The target is a metal-dependent transcriptional regulator from Staphylococcus.

Target sequence: MITDAQKKYLKIIFQLGGDIELVSNKMLSKKLGAAPPSISQMLDRLTEAGFVKSEHYRGVMLTKKGLTYTIEMTNNHEIIKAFFIKVLKVLLQSKKI

Starting nanobody (VHH), numbered sequentially along the chain: QVQLVESGGALVQPGGSLRLSCAASGFTSSINPMKWYRQAPGKEREWVAGIALIVPRTLYEDSVEGRFTISRDDARNTVYLQMNSLKPEDTAVYYCAATELYDDDSFKDYWGQGTQVTVSS

This is the structural model for those sequences.
Amino acid sequence: MITDAQKKYLKIIFQLGGDIELVSNKMLSKKLGAAPPSISQMLDRLTEAGFVKSEHYRGVMLTKKGLTYTIEMTNNHEIIKAFFIKVLKVLLQSKKI
Amino acid sequence: QVQLVESGGALVQPGGSLRLSCAASGFTSSINPMKWYRQAPGKEREWVAGIALIVPRTLYEDSVEGRFTISRDDARNTVYLQMNSLKPEDTAVYYCAATELYDDDSFKDYWGQGTQVTVSS
Repeated sequence: MITDAQKKYLKIIFQLGGDIELVSNKMLSKKLGAAPPSISQMLDRLTEAGFVKSEHYRGVMLTKKGLTYTIEMTNNHEIIKAFFIKVLKVLLQSKKI
Repeated sequence: QVQLVESGGALVQPGGSLRLSCAASGFTSSINPMKWYRQAPGKEREWVAGIALIVPRTLYEDSVEGRFTISRDDARNTVYLQMNSLKPEDTAVYYCAATELYDDDSFKDYWGQGTQVTVSS
């Protein structure tokens, strides 16, 4: 089971281009505002779960499992957001009656 | 038989343009990403640009952003690097790389042999 903290890390790794190039602990620390030991501990958990693969001393990249999960999670948010925007527009238009 | 074949390297004058190509073949699983690296004489190989193929997007090293464009042609299984406003510091051997992703959380990196770009007056 993936925790909300693990989901947040996967999203940030993806936003930083972790499907294209290595994302370093420094980049993650800057983006998350978290201390290096917390970053390292979370990346170890994500590695053990198979969501990232580390290149020793250099950073992590998303695995196929990690990328697939992150894409599905991101796509669900975008679909839900687009639905609420459409519903809100319909409601605003109906008030003009 | 996975192969990456680069082409398009040449001698150009400063301010000139080149288009590099990388033709990929023989992959049996998902490919993500495809990238360009370069190595100047006496320097370490450095990443230049990458293109994600699963969720299409591009990423560039700061010194080339705005001058270089990475793109793909799905029909030809080919990735391009359009290089504009070339400078002498862009002189390097340019390497194409691709990552094959597997279901067991592993990946395998493949490299081309490189193509020489020389920017000189």

All structures and effects on binding are computed estimates, and none has been tested experimentally.

## Step 1: positions 54 and 59

Within the binder, changing isoleucine 54 to serine and leucine 59 to serine decreases predicted affinity. In the starting design, which remains the baseline, these CDR2 residues rest against target Leu67 and Ile20, respectively. The variant cannot be placed reliably on the target. Small, polar serines probably cover these hydrophobic spots poorly, though the two effects cannot be separated.

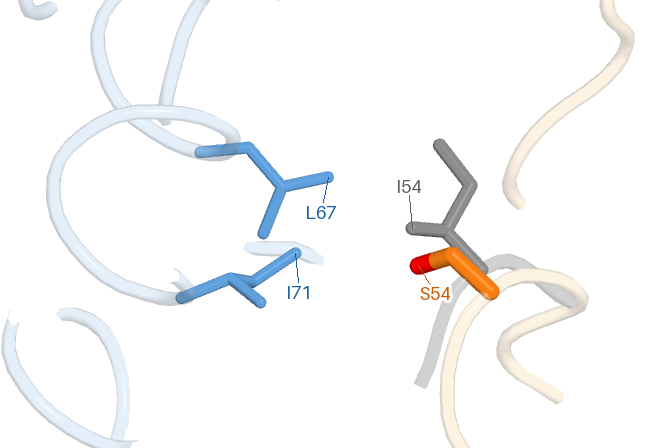
Isoleucine 54 to serine, overlaid on the earlier pose, with the old side chain gray, the new one orange, and target Leu67 and Ile71 blue. Each close-up shows one of several predicted models, with close polar atoms joined by dashes; the text counts only contacts that most of the models share.

## Step 2: position 30

Replacing serine 30 with aspartate makes predicted binding stronger. The serine, in CDR1, only grazes target Lys64, whereas the aspartate forms a salt bridge with it. Pairing a negative charge with the lysine's positive one plausibly explains the gain. This variant becomes the baseline.

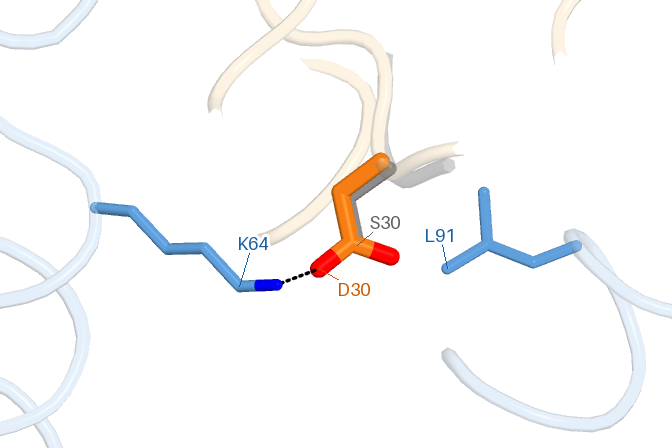
Serine 30 to aspartate near target Lys64 and Leu91, with the old binder overlaid on the new pose.

## Step 3: position 52

For alanine 52 to glycine, predicted binding is about flat. Without its methyl group, this CDR2 residue hardly reaches target Ile20, and the binder shifts. Binder Val55 leaves target Phe14 and Ile71, while binder Ile31 settles against target Lys64 and Leu67. Such gains and losses may cancel. The baseline keeps alanine.

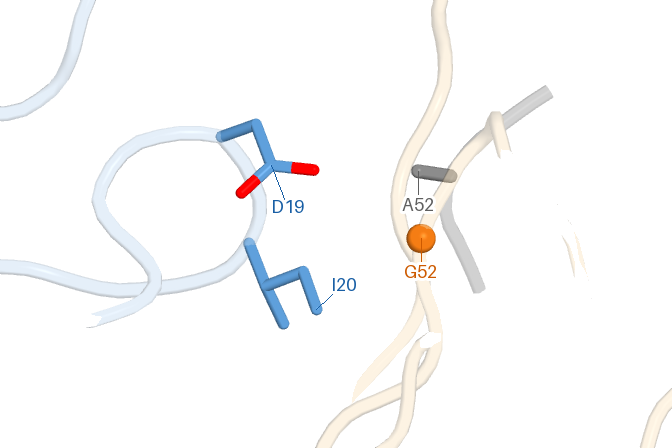
Alanine 52 to glycine beside target Asp19 and Ile20.

## Step 4: position 102

All told, the tyrosine 102 to aspartate variant is predicted to bind more weakly. The CDR3 tyrosine only brushes target Lys64, and the aspartate makes no lasting contact. Binder Asp30 and Leu101 both lose their hold on that lysine, which suggests that the ring helps position nearby residues. Tyrosine stays.

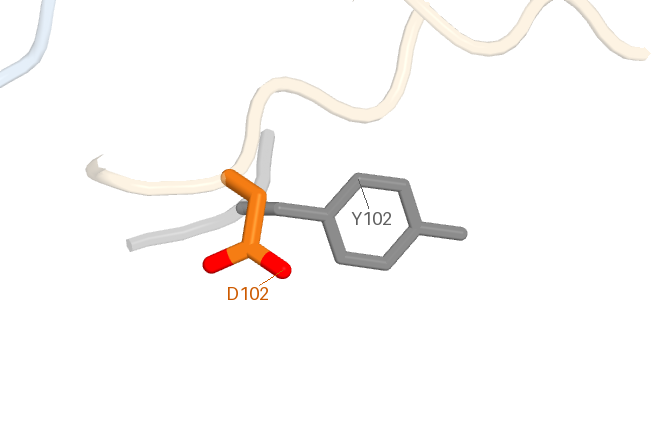
Tyrosine 102 to aspartate, with the old binder overlaid on the new pose and no target residue close enough to draw.

## Step 5: positions 29 and 57

With serine 29 changed to glycine and arginine 57 to methionine, the modeled interaction is severely undermined. Binder Ser29 only skims target Lys64, but Arg57 in CDR2 lies against target Phe14, hydrogen-bonds to its backbone and forms a salt bridge with target Asp19. Methionine cannot reproduce those polar bonds, making it the likelier cause, although neither replacement is tried alone. No dependable pose emerges, and the baseline stands.

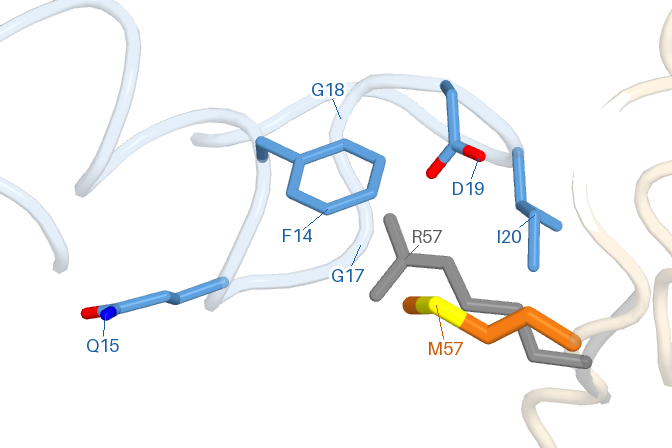
Arginine 57 to methionine among target residues including Phe14, Asp19 and Ile20.

## Step 6: positions 30 and 106

The variant with aspartate 30 to glutamine and serine 106 to aspartate is expected to bind more strongly. Binder positions 30 and 103 give up their salt bridges to target Lys64, while position 106 in CDR3, previously unengaged, forms one with target Lys53. The backbone of binder Asp104 also gains hydrogen bonds to target Thr63 and Lys64. Better anchoring of CDR3 may outweigh the losses. Both replacements enter the baseline.

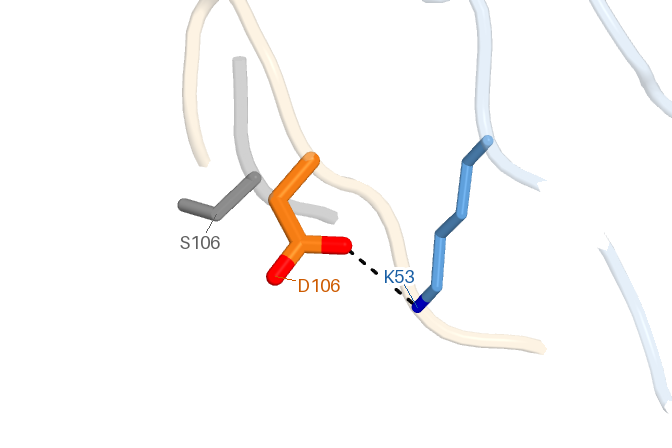
Serine 106 to aspartate beside target Lys53.

## Step 7: position 107

The phenylalanine 107 to aspartate change decreases the binder's predicted affinity. The CDR3 ring lies across target Lys53, Met61 and Thr63, and the residue's backbone bonds to Lys53. Aspartate trades these contacts for a salt bridge with the same lysine, apparently too little to repay the lost packing. The baseline keeps phenylalanine.

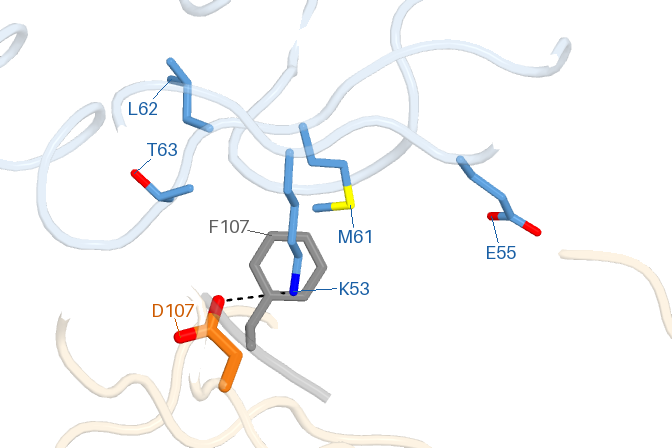
Phenylalanine 107 to aspartate near target Lys53, Met61 and Thr63.

## Step 8: position 103

Replacing aspartate 103 with tryptophan makes computed binding much weaker. The aspartate has only a glancing contact with target Lys64, and tryptophan adds packing there. However, neighboring binder Asp104 loses its backbone hydrogen bonds to target Thr63 and Lys64, so the bulky ring may push CDR3 out of alignment. The replacement is dropped.

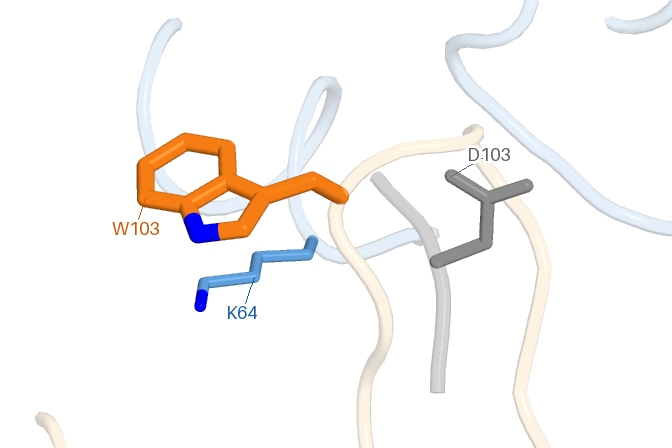
Aspartate 103 to tryptophan beside target Lys64.

## Step 9: positions 35 and 54

For lysine 35 to valine with isoleucine 54 to tyrosine, predicted binding is down. Valine still touches target Glu21 but lacks the CDR1 lysine's salt bridge to it and hydrogen bond to the target Ile20 backbone. Tyrosine reaches beyond target Leu67 to Lys64, Phe83, Val87 and Val90, and the binder shifts. The wider packing seems not to offset the lost bonds. Neither replacement is kept.

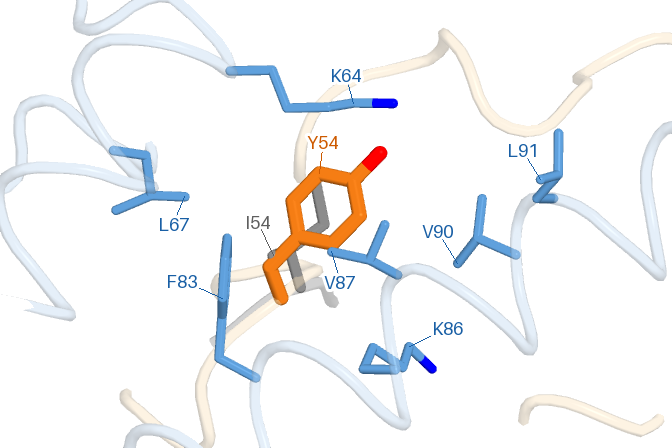
Isoleucine 54 to tyrosine among target residues including Leu67, Phe83, Val87 and Val90.

## Step 10: positions 53 and 54

Overall, the variant with leucine 53 to asparagine and isoleucine 54 to glycine is predicted to bind far more weakly. Position 53, previously free, hydrogen-bonds to target Lys86, and position 54 swaps packing on target Leu67 for a backbone bond to target Phe83. The pose moves, and binder Val55 leaves target Phe14 and Ile71. The new polar bonds appear to be poor substitutes for CDR2's hydrophobic contacts. The baseline is unchanged.

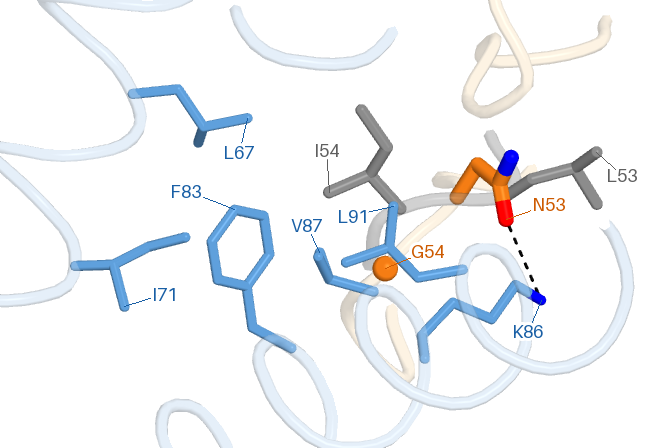
Leucine 53 to asparagine and isoleucine 54 to glycine near target Leu67, Ile71, Phe83 and Lys86.

## Step 11: position 104

Changing aspartate 104 to tyrosine undermines the modeled interaction. This CDR3 position keeps its backbone bonds to target Lys64 and Lys65 and now packs against both, but loses its bond to target Thr63. That loss, or the removal of a negative charge beside the lysines, may cost more than the ring adds. Aspartate stays.

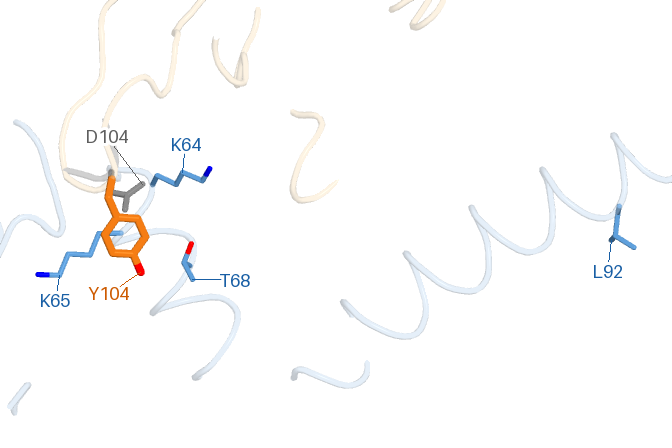
Aspartate 104 to tyrosine near target Lys64, Lys65 and Thr68.

## Step 12: position 33

The proline 33 to valine variant is expected to bind much less strongly. The CDR1 proline touches target Ile20 and Met61, while valine reaches only Ile20. Binder Asp104 also loses its backbone bonds to target Lys64 and Lys65. Proline's rigid ring may hold a loop shape on which other contacts depend, and it remains in the baseline.

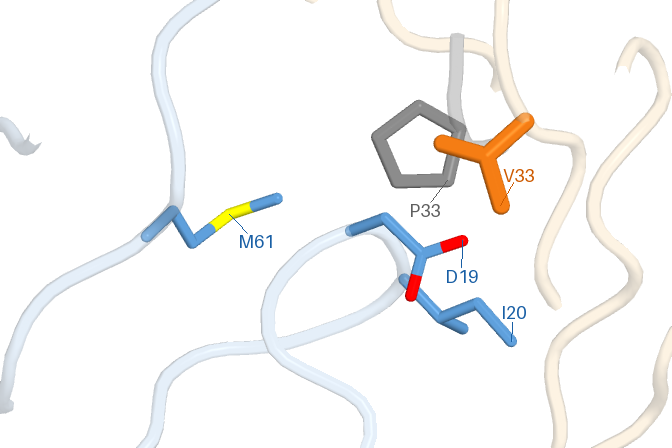
Proline 33 to valine beside target Asp19, Ile20 and Met61.

## Step 13: position 59

Within the binder, the leucine 59 to valine change sharply decreases predicted affinity. Both side chains sit against target Ile20 from CDR2, so the contacts do not explain the drop. The shorter valine, which branches closer to the backbone, may simply fit less well. Leucine is retained.

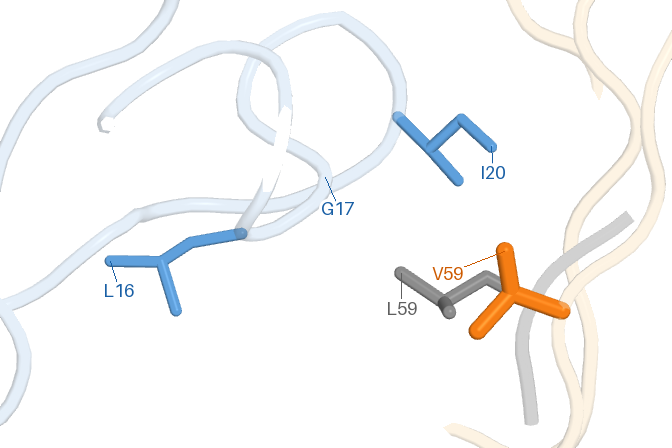
Leucine 59 to valine near target Leu16, Gly17 and Ile20.

## Step 14: position 56

Replacing proline 56 with phenylalanine makes predicted binding far weaker. Neither residue has a stable contact with the target, yet binder Pro33 leaves target Met61, and binder Asp104 loses backbone bonds to target Thr63 and Lys64. The effect looks indirect, perhaps arising from a change in the shape of CDR2. The baseline keeps proline.

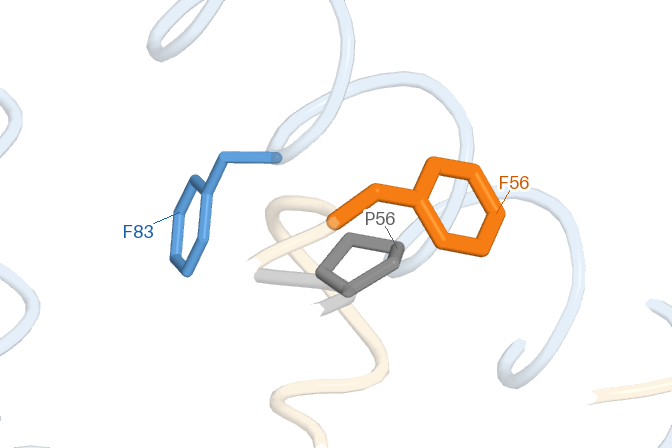
Proline 56 to phenylalanine near target Phe83.

## Step 15: positions 35 and 104

For lysine 35 to methionine with aspartate 104 to tyrosine, predicted binding is sharply down. The variant has no reliable placement on the target. The tyrosine alone is already unfavorable in step 11, and uncharged methionine cannot keep the salt bridge to target Glu21, which plausibly deepens the loss. Both replacements are set aside.

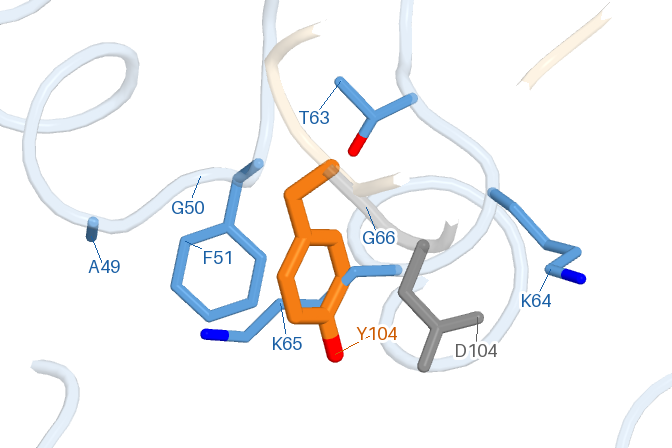
Aspartate 104 to tyrosine, overlaid on the earlier pose near target Thr63, Lys64 and Lys65.

## Step 16: positions 55 and 104

With valine 55 changed to lysine and aspartate 104 to glutamate, the modeled interaction is greatly undermined. Lysine puts a charge where valine meets the hydrophobic target residues Phe14 and Ile71. Glutamate keeps the charge at 104 but lengthens a residue whose backbone bonds to target Thr63, Lys64 and Lys65. The lysine looks more disruptive, but the pose is uncertain and either could contribute. The baseline stands.

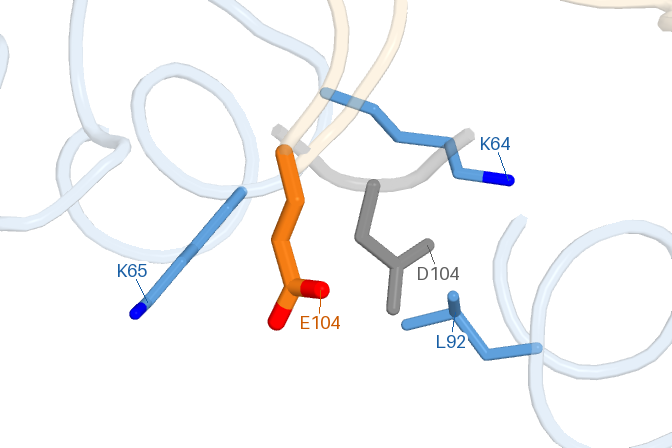
Aspartate 104 to glutamate, overlaid on the earlier pose near target Lys64, Lys65 and Leu92.

## Step 17: positions 56 and 107

The variant with proline 56 to leucine and phenylalanine 107 to tyrosine is expected to bind much less strongly. Position 56 still makes no steady contact. Tyrosine rests on target Lys53 but loses the backbone bond to it and the packing on target Met61 and Thr63. The added hydroxyl, the loss of proline's rigidity, or both may be responsible. Neither replacement carries forward.

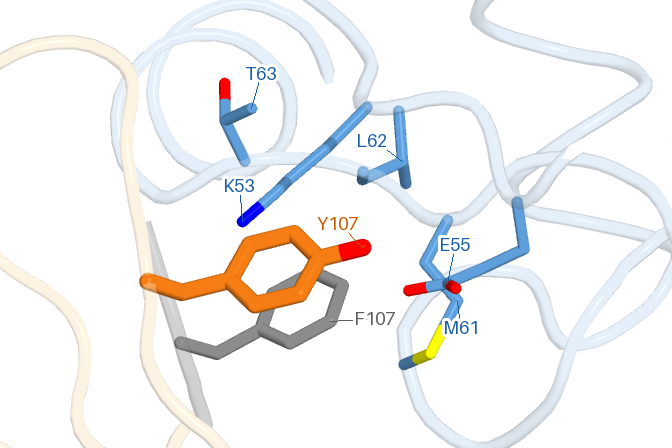
Phenylalanine 107 to tyrosine near target Lys53, Met61 and Thr63.

## Step 18: positions 105 and 109

Changing aspartate 105 to proline and aspartate 109 to asparagine greatly decreases predicted affinity. In CDR3, position 105 leaves target Gly50 and makes a backbone bond to target Lys53, while position 109 remains unengaged. The binder shifts, taking its Ile54 off target Leu67 and its Val55 off target Phe14. Proline may bend the loop unfavorably, although its effect is not isolated. The baseline is unchanged.

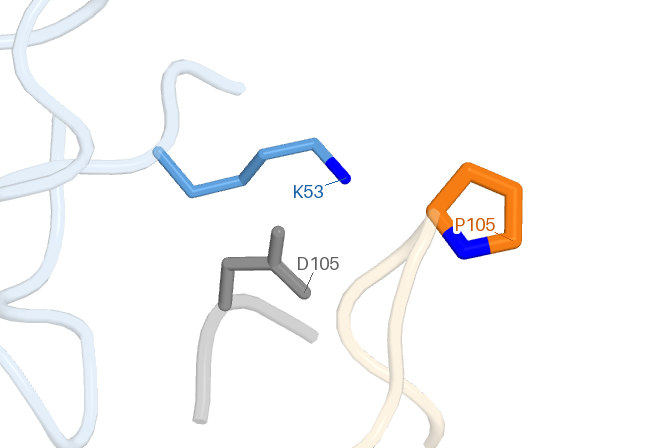
Aspartate 105 to proline beside target Lys53, with the old binder overlaid on the new pose.

## Step 19: positions 101 and 105

Together, leucine 101 to tyrosine and aspartate 105 to glutamine make predicted binding stronger. Tyrosine keeps leucine's contact with target Lys64, adds packing on target Thr63 and hydrogen-bonds to the backbone of target Leu62. Glutamine stays on target Gly50 and also reaches target Lys65. Binder Asn32 regains its bond to the target Asp19 backbone. Either replacement may help by extending CDR3's contacts without displacing existing ones, and both join the baseline.

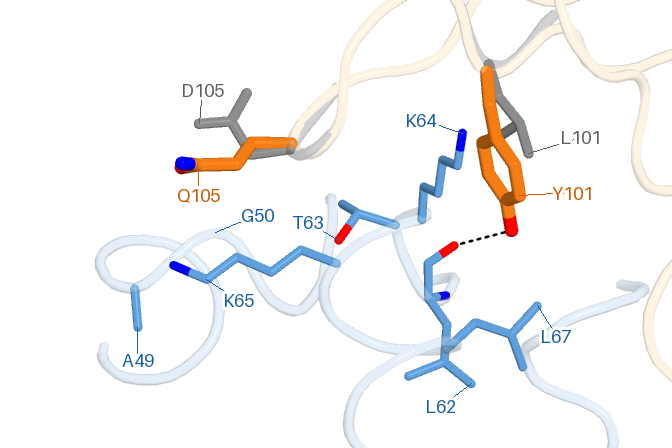
Leucine 101 to tyrosine and aspartate 105 to glutamine near target Gly50, Leu62, Thr63, Lys64 and Lys65.

## The resulting design

The best design in the series comes from step 19. It differs from the start by serine 30 to glutamine, leucine 101 to tyrosine, aspartate 105 to glutamine and serine 106 to aspartate. Its predicted binding is far better than the start's, with moderate confidence in the modeled interface.

Final sequence: QVQLVESGGALVQPGGSLRLSCAASGFTSQINPMKWYRQAPGKEREWVAGIALIVPRTLYEDSVEGRFTISRDDARNTVYLQMNSLKPEDTAVYYCAATEYYDDQDFKDYWGQGTQVTVSS

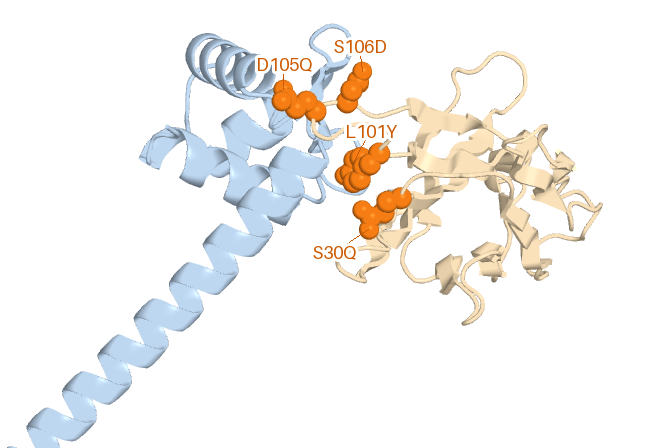
The whole final complex, with the target pale blue, the binder pale orange and side chains that differ from the start as orange spheres.

## What the predictions favor

Around target Phe14 and the loop from Asp19 to Glu21, the predictions favor positive charges beside closely fitting nonpolar side chains. Binder Lys35 and Arg57 pair with target Glu21 and Asp19, respectively, and the binder's framework residues Tyr37 and Trp47 also meet Glu21. Binder Pro33 and Leu59 cover target Ile20, and even valine is costly at either position, whereas Ala52 tolerates glycine. Binder Ile54 and Val55 supply aliphatic packing against target Leu67, Phe14 and Ile71, though the evidence for these positions, as for 35 and 57, comes only from paired replacements.

Along target Lys53 and Met61 to Lys65, the predictions favor a CDR3 with tyrosine at 101, aspartate at 104, glutamine at 105, aspartate at 106 and phenylalanine at 107, combining aromatic packing, backbone hydrogen bonds and a salt bridge. An aspartate at binder position 30 helps on its own, but the best design does without it.

The predictions argue against removing the binder's prolines at 33 and 56, exchanging its rings at 102 or 107 for aspartate, or placing bulky aromatics at 103 or 104. A new contact tends not to pay when it comes at the expense of CDR2's hydrophobic packing or CDR3's backbone bonds.